Researcher: An arginine on a strand of our target, the ribonuclease P protein component, meets both a loop and a helix of a 78-residue minibinder.

The target sequence is: MGCGEETPPCPMTPNTHRGDGIFLRSSRDIQIVKQHGRRMSTGLFNLLAYKMDDAPSRVGIIVGKRFGNAVRRNRAKRVFRELVRQLYPDLVAGRGLLVFPKRDALLQSREGLVQAWRTSLERLHLLRSRAC

The starting binder is: QFPFPFDVEELDERRFELLMKEAERFFDRNGLSFDKFMRKVERKARGADARSYFKIFGMMLFDFLMSFEQGNYEVDQQ

Folding the sequences together gives this model.
């Protein structure tokens, strides 16, 4: 066995967290990220990312009324919670993120949506590097 | 929905010109005044160099599109 197994992120900047603590729900923090965050629009979601304090990173999921009816909005929230959880171990610490799903996100395969999320995080330099 | 991807921090002159063209089309398609929007951009960007101008345009467009596409919204409370 060697390098390349599922190793944890680089020990210098671990972003360890569990449960509901990975989600950003504070109105104050949401406003800070909305005001100051780096803005990136994709075909599947809009994303803001802002460097906060030394706290673990947190991700807020914002679904607009124009997204669709309550059933569709709740599905978007569930899909994006799963998406966020999947890549959270690789996310750098100290960030506040806001993601705004678009309708087309629900038409994607899970793999396609994960890849779009990963690509966005990579472009924003939000994924931890591995030293192996 | 606005279909053209963009990263505000990566706007250069070429990307800005493409984004502006797509934004104008979007505004026209939705019965919105691109001229009014651009007047707000020009006021905010008074005295800015070109790079700052691109960022101000990109930030204001992003925020407008989010508000327009969202309408009212919900923060995920669970």
């Amino acid at each position: 066995m060697g390098c390349g197994e599922e190793t944890p992120p680089c020990p210098m900047t671990p972003n360890t967290h569990r449960g509901d603590g990975i989600f950003l729900r504070s109105s104050r923090d949401i406003q800070i990220v909305k005001q100051h965050g780096r803005r990136m629009s994709t075909g599947l979601f809009n994303l803001l990312a802002y460097k906060m304090d030394d706290a673990p990173s947190r991700v807020g999921i914002i679904v607009g009324k124009r997204f669709g009816n309550a059933v569709r909005r709740n599905r978007a929230k569930r899909v994006f919670r799963e998406l966020v959880r999947q890549l959270y171990p690789d996310l750098v610490a100290g960030r506040g993120l806001l993601v705004f799903p678009k309708r087309d996100a629900l038409l994607q395969s899970r793999e396609g949506l994960v890849q779009a999320w990963r690509t966005s995080l990579e472009r924003l330099h939000l994924l931890r590097s591995r030293a192996c | 929905q606005f279909p053209f991807p963009f990263d505000v921090e990566e706007l250069d002159e070429r990307r800005f010109e493409l984004l502006m063209k797509e934004a104008e089309r979007f505004f026209d398609r939705n019965g919105l005044s691109f001229d009014k929007f651009m007047r707000k951009v020009e006021r905010k960007a008074r005295g800015a160099d070109a790079r700052s101008y691109f960022k101000i345009f990109g930030m204001m467009l992003f925020d407008f599109l989010m508000s327009f596409e969202q309408g009212n919204y919900e923060v995920d409370q669970q």

How do they fit together?

Modeller: That arginine is Arg39. The binder's opening loop pairs backbone to backbone with its strand, while the third helix lies across target Arg39, Leu48 and Phe100 and reaches Arg66. All structures and binding effects here are computed, so experiments might show something different.

Researcher: Take the best binder so far as the baseline for each replacement. What does p.Phe68Tyr do in the third helix?

Modeller: It is predicted to be neutral. Tyrosine keeps the backbone hydrogen bond to target Arg66 and also rests against that residue, without evident benefit. The baseline stays.

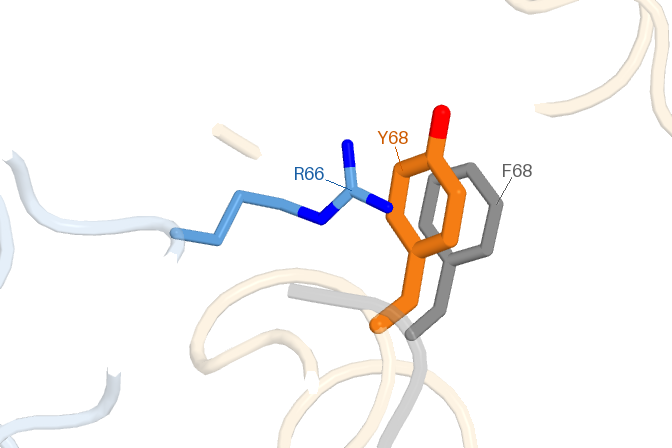
Binder p.Phe68Tyr beside target Arg66, with the old side chain gray, the new one orange and the target blue. Here and below, any dashes link polar atoms that lie close in one sampled model; some don't hold up in repeat predictions, and the text doesn't count them.

Researcher: And p.Glu9Lys, in the opening loop?

Modeller: That variant is predicted to bind more weakly and is dropped. Glutamate lies against target Arg38, whereas the lysine variant cannot be placed reliably. Repulsion between positive charges is a plausible cause.

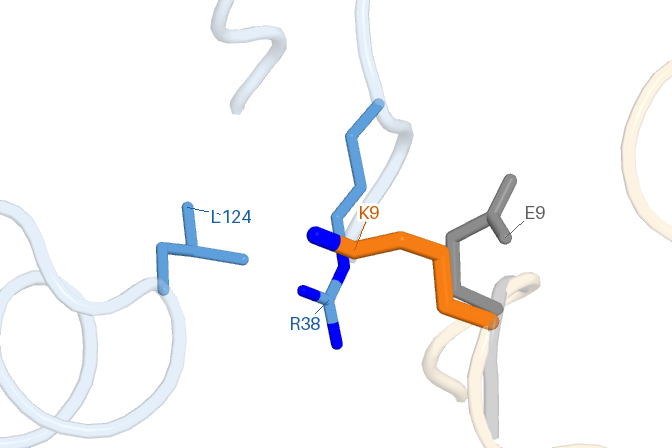
The p.Glu9Lys variant laid onto the earlier pose, with target Arg38 and Leu124.

Researcher: What about p.Met66Ile, in the third helix?

Modeller: A predicted gain, making this the baseline. Isoleucine retains methionine's contact with target Phe100 and adds Asn46. Its branched, less flexible side chain may fit this surface more snugly.

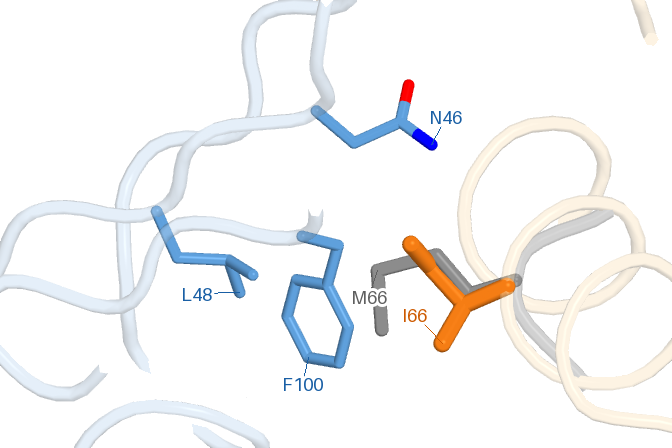
Replacement p.Met66Ile with target Asn46, Leu48 and Phe100.

Researcher: How does p.Gln1Glu fare together with p.Ile66Met?

Modeller: The pair is predicted to be strongly deleterious and is discarded. Glu1 keeps contact with target Lys102 and hydrogen-bonds to the Arg103 backbone, but approaches Asp104, which may repel it. Met66 trades target Asn46 for Leu48. Elsewhere, binder Glu69 loses its hydrogen bond to Asn46, while binder Glu74 gains contacts including a salt bridge to target Arg73. Neither replacement can be blamed alone.

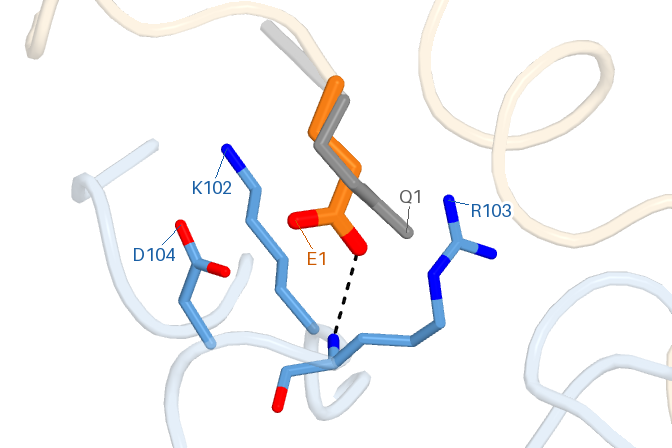
Replacement p.Gln1Glu with target Lys102, Arg103 and Asp104.

Researcher: What follows from p.Asp7Arg in the opening loop?

Modeller: A predicted loss, so aspartate stays. Both residues touch target Met40, but the salt bridges from binder Asp7 and Glu10 to target Arg38 disappear. Arginine hydrogen-bonds to the backbone of target Arg123, probably at the cost of bringing like charges together.

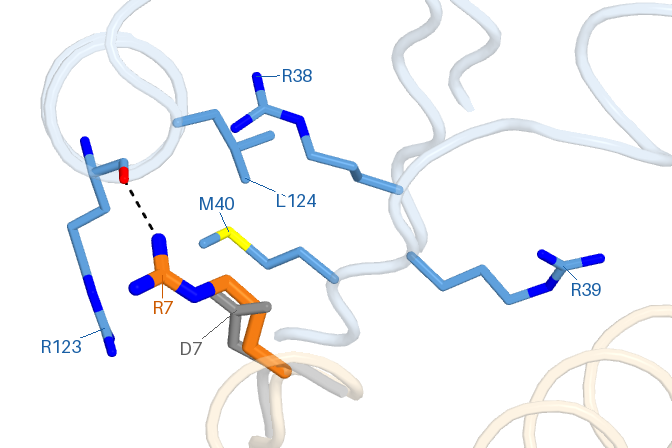
Replacement p.Asp7Arg with target Arg38, Met40 and Arg123.

Researcher: And p.Phe62Asn, in the third helix?

Modeller: Much weaker binding is predicted, and the baseline holds. Phenylalanine nestles among target Arg39, Met40, Ser41, Asn46 and Leu48. The asparagine variant has no dependable placement, suggesting that a small polar group cannot replace the ring's broad packing.

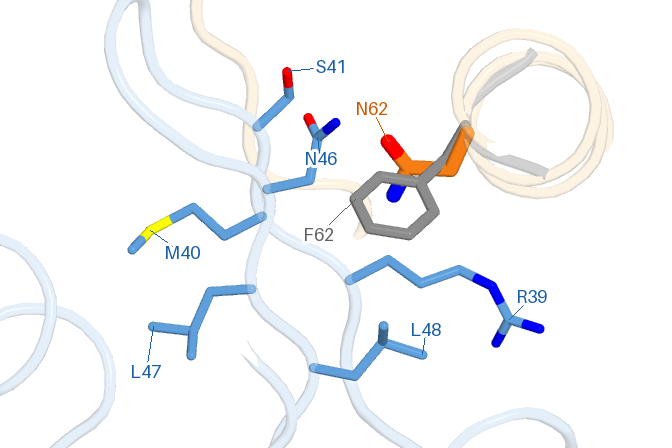
The p.Phe62Asn variant laid onto the earlier pose, with target Arg39, Met40, Asn46 and Leu48.

Researcher: What happens with p.Phe68Tyr plus p.Gln70Met in that helix?

Modeller: Together they are predicted to be beneficial, and both carry forward. Tyr68 adds packing against target Arg66, whose backbone now bonds with that of binder Glu69. Position 70 keeps target Gly64 and exchanges Phe100 for Ile62, a suitable hydrophobic partner for methionine. Tyrosine's earlier neutrality points to methionine or the combination, but no variant isolates methionine.

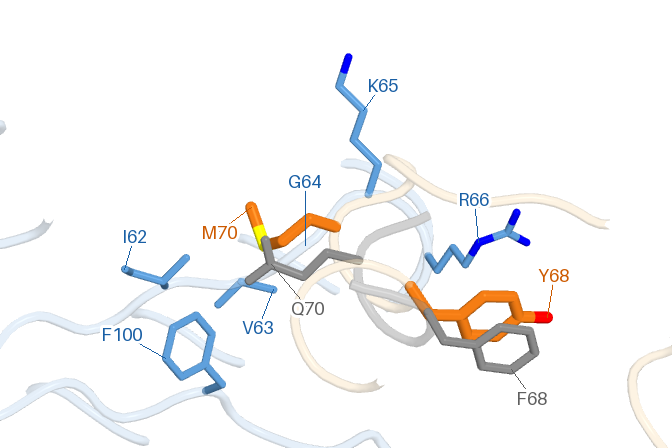
Replacements p.Gln70Met and p.Phe68Tyr with target Ile62, Gly64, Arg66 and Phe100.

Researcher: What does p.Ile66Met do by itself?

Modeller: It is predicted to be deleterious, so isoleucine remains. Methionine touches target Phe100 but loses Asn46. Other contacts rearrange: binder Tyr68 stops packing against target Arg66, for example, while binder Tyr73 reaches target Ile62. This again suggests that isoleucine fits better.

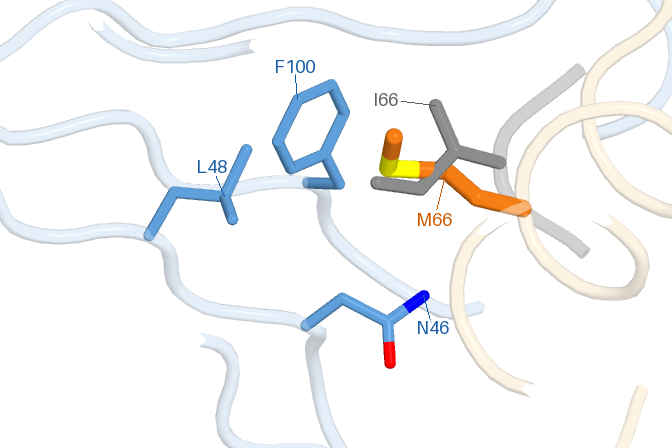
Replacement p.Ile66Met with target Asn46, Leu48 and Phe100.

Researcher: And p.Phe6Tyr, in the opening loop?

Modeller: The variant is predicted to bind more weakly and is set aside. Either residue lies against target Ser41 and pairs with its backbone, so the contacts do not explain the difference.

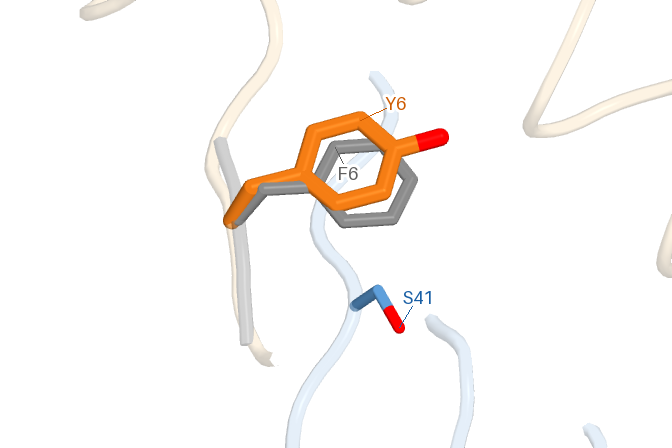
Replacement p.Phe6Tyr beside target Ser41.

Researcher: What about p.Tyr73Asp, in the binder's tail?

Modeller: Tighter binding is predicted, and Asp73 joins the baseline. Neither residue holds a consistent target contact in this comparison. Negative charge might suit this basic target, but that is conjecture.

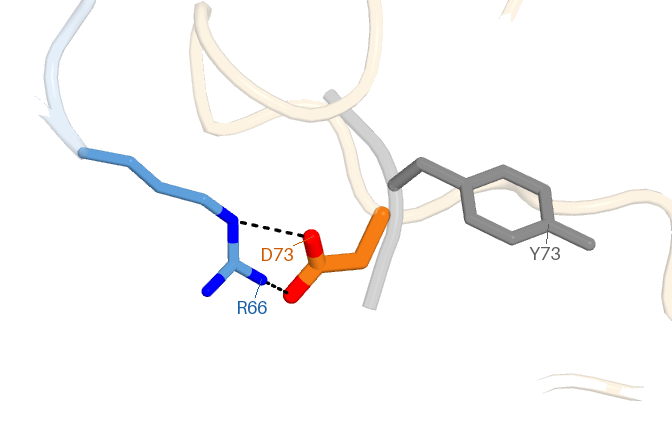
Replacement p.Tyr73Asp with target Arg66.

Researcher: How does p.Pro5Glu do in the opening loop?

Modeller: It gives a predicted loss and is not kept. Glutamate preserves the contact with target Thr42 and even adds a hydrogen bond to the Gly43 backbone. Proline's rigidity may be worth more than that bond.

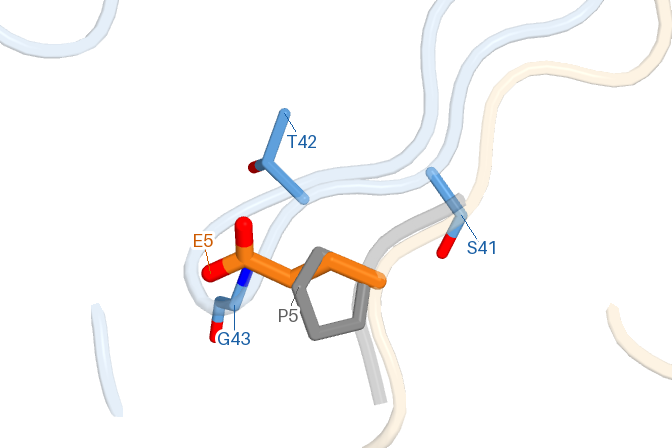
Replacement p.Pro5Glu with target Ser41, Thr42 and Gly43.

Researcher: And p.Phe62Thr?

Modeller: A large predicted loss, leaving the baseline unchanged. As with asparagine, the binding arrangement becomes uncertain. Threonine is probably too small to cover the patch between target Arg39 and Leu48.

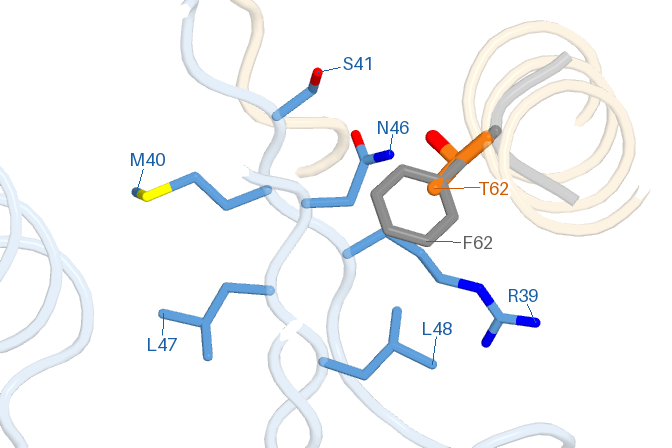
Replacement p.Phe62Thr with target Arg39, Met40, Asn46 and Leu48.

Researcher: What does p.Glu9Met do?

Modeller: It is predicted to be neutral, so glutamate stays. Methionine leans on target Arg38 just as glutamate does. Taken with the lysine variant, this suggests that negative charge is dispensable here while positive charge is unwelcome.

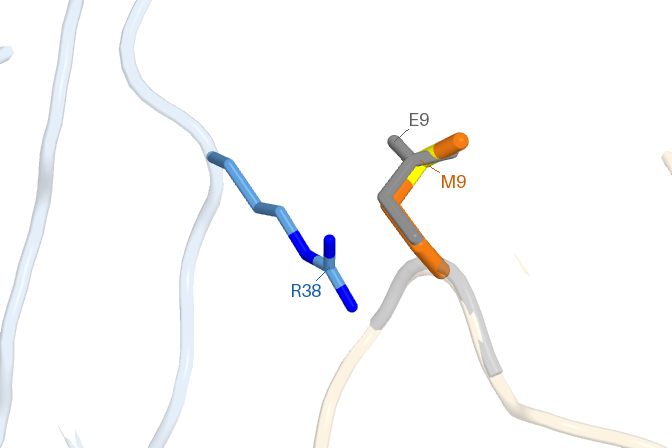
Replacement p.Glu9Met beside target Arg38.

Researcher: What about p.Asp63Ile, in the third helix?

Modeller: That variant is predicted to bind far more weakly and is rejected. Aspartate forms a salt bridge with target Arg39, which isoleucine cannot supply, and no reliable binding position emerges. The charge pair probably helps anchor the helix.

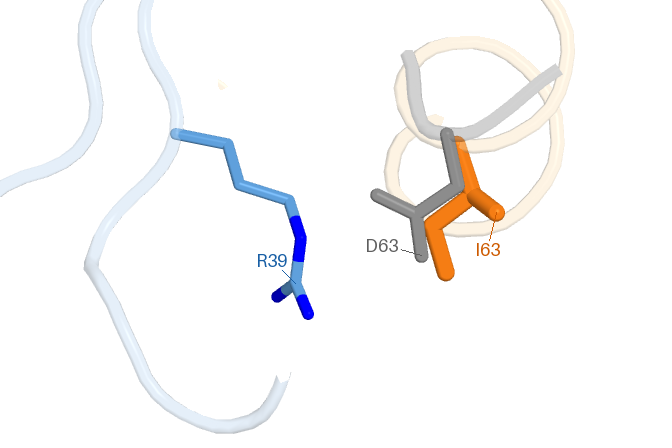
Replacement p.Asp63Ile beside target Arg39.

Researcher: And p.Phe6Asn combined with the third-helix replacement p.Met59Tyr?

Modeller: They are predicted to be strongly deleterious, and neither is retained. Position 59 still touches target Arg39, but Asn6 abandons backbone pairing with target Ser41 and hydrogen-bonds to Arg123. The binder shifts, its Phe4 meeting Ser41 and its Gln1 leaving target Lys102 and Arg103. Disrupted pairing could be responsible, though the two replacements' effects cannot be separated.

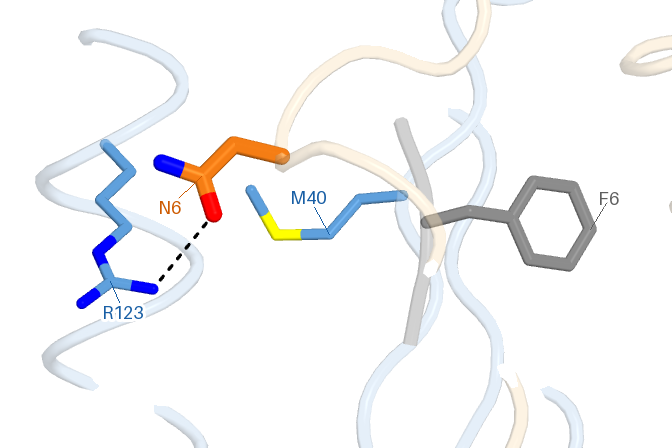
Replacement p.Phe6Asn with target Met40 and Arg123, the old binder laid onto the new pose.

Researcher: How about p.Glu10Gln, in the opening loop, with p.Phe62Tyr?

Modeller: The predicted loss is large, so the baseline stands. Gln10 only grazes target Arg38, where glutamate makes a salt bridge. Tyr62 keeps most of the ring's packing, loses target Ser41 and hydrogen-bonds to the Leu47 backbone. The missing charge, the added hydroxyl or both could be costly.

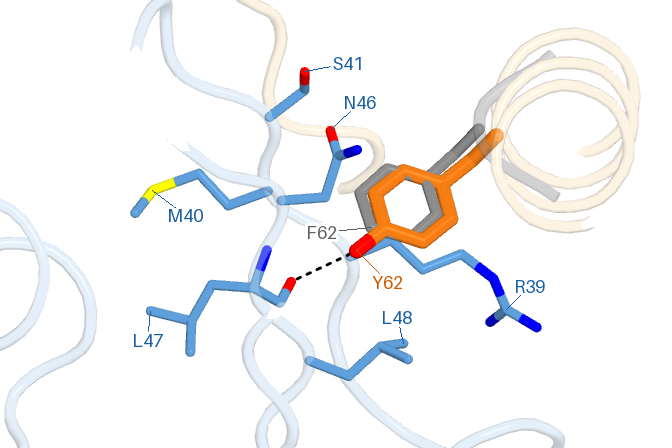
Replacement p.Phe62Tyr with target Arg39, Ser41, Leu47 and Leu48.

Researcher: What does p.Met20Arg do in the first helix?

Modeller: It is predicted to be beneficial and enters the baseline. Neither side chain engages the target persistently, so the contacts offer no explanation.

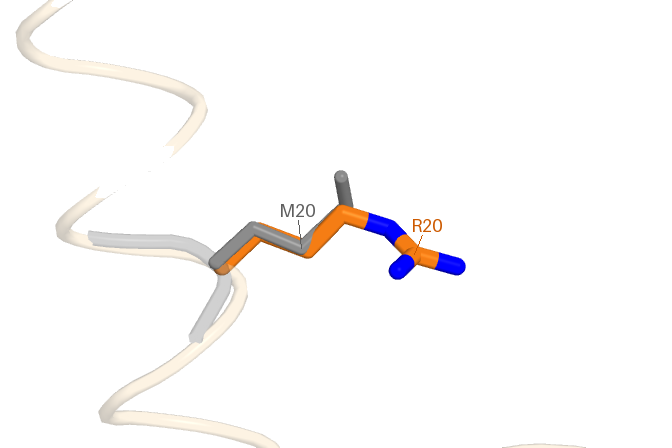
Replacement p.Met20Arg, with no target residue near enough to draw.

Researcher: And p.Gln1Ser?

Modeller: Predicted binding is essentially unchanged, and glutamine stays. Serine keeps contact with target Lys102 but gives up the packing and hydrogen bond at Arg103, suggesting those add little.

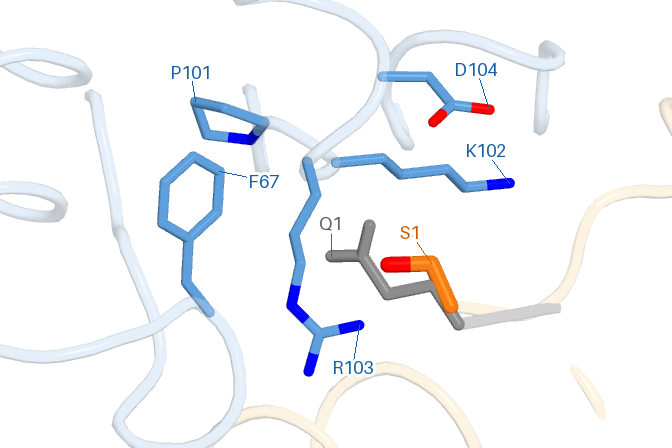
Replacement p.Gln1Ser with target Lys102, Arg103 and Asp104.

Researcher: Which design comes out best overall?

Modeller: The one carrying p.Met20Arg, p.Met66Ile, p.Phe68Tyr, p.Gln70Met and p.Tyr73Asp, a large predicted gain over the start with a confidently modelled interface.

Its sequence is: QFPFPFDVEELDERRFELLRKEAERFFDRNGLSFDKFMRKVERKARGADARSYFKIFGMMLFDFLISYEMGNDEVDQQ

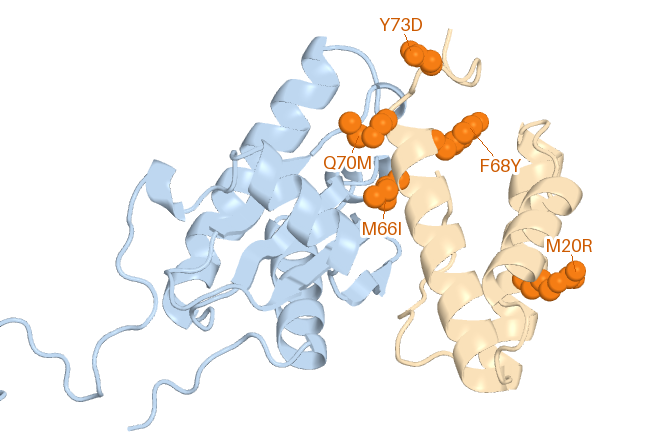
The final complex, with the target pale blue, the binder pale orange and side chains differing from the start as orange spheres.

Researcher: So what does this target want from a binder?

Modeller: The predictions favor hydrophobic packing flanked by acidic partners for the target's arginines. On the binder's helix, that means Phe62 spanning the patch around target Met40 and Leu48, Asp63 pairing with Arg39, and branched Ile66 against Asn46 and Phe100. Binder Tyr68 and Met70 are favored together, beside target Arg66 and Ile62.

In the binder's loop, they favor Pro5, backbone pairing through Phe6 and Val8, and acidic Asp7, possibly with Glu10, facing target Arg38. Binder positions 1 and 9 allow some variation, while Arg20 and Asp73 are preferred without lasting contacts. The predictions argue against small polar residues at binder position 62, a hydrophobic replacement for Asp63, positive charge at 7 or 9, and assuming that an extra hydrogen bond makes a better design.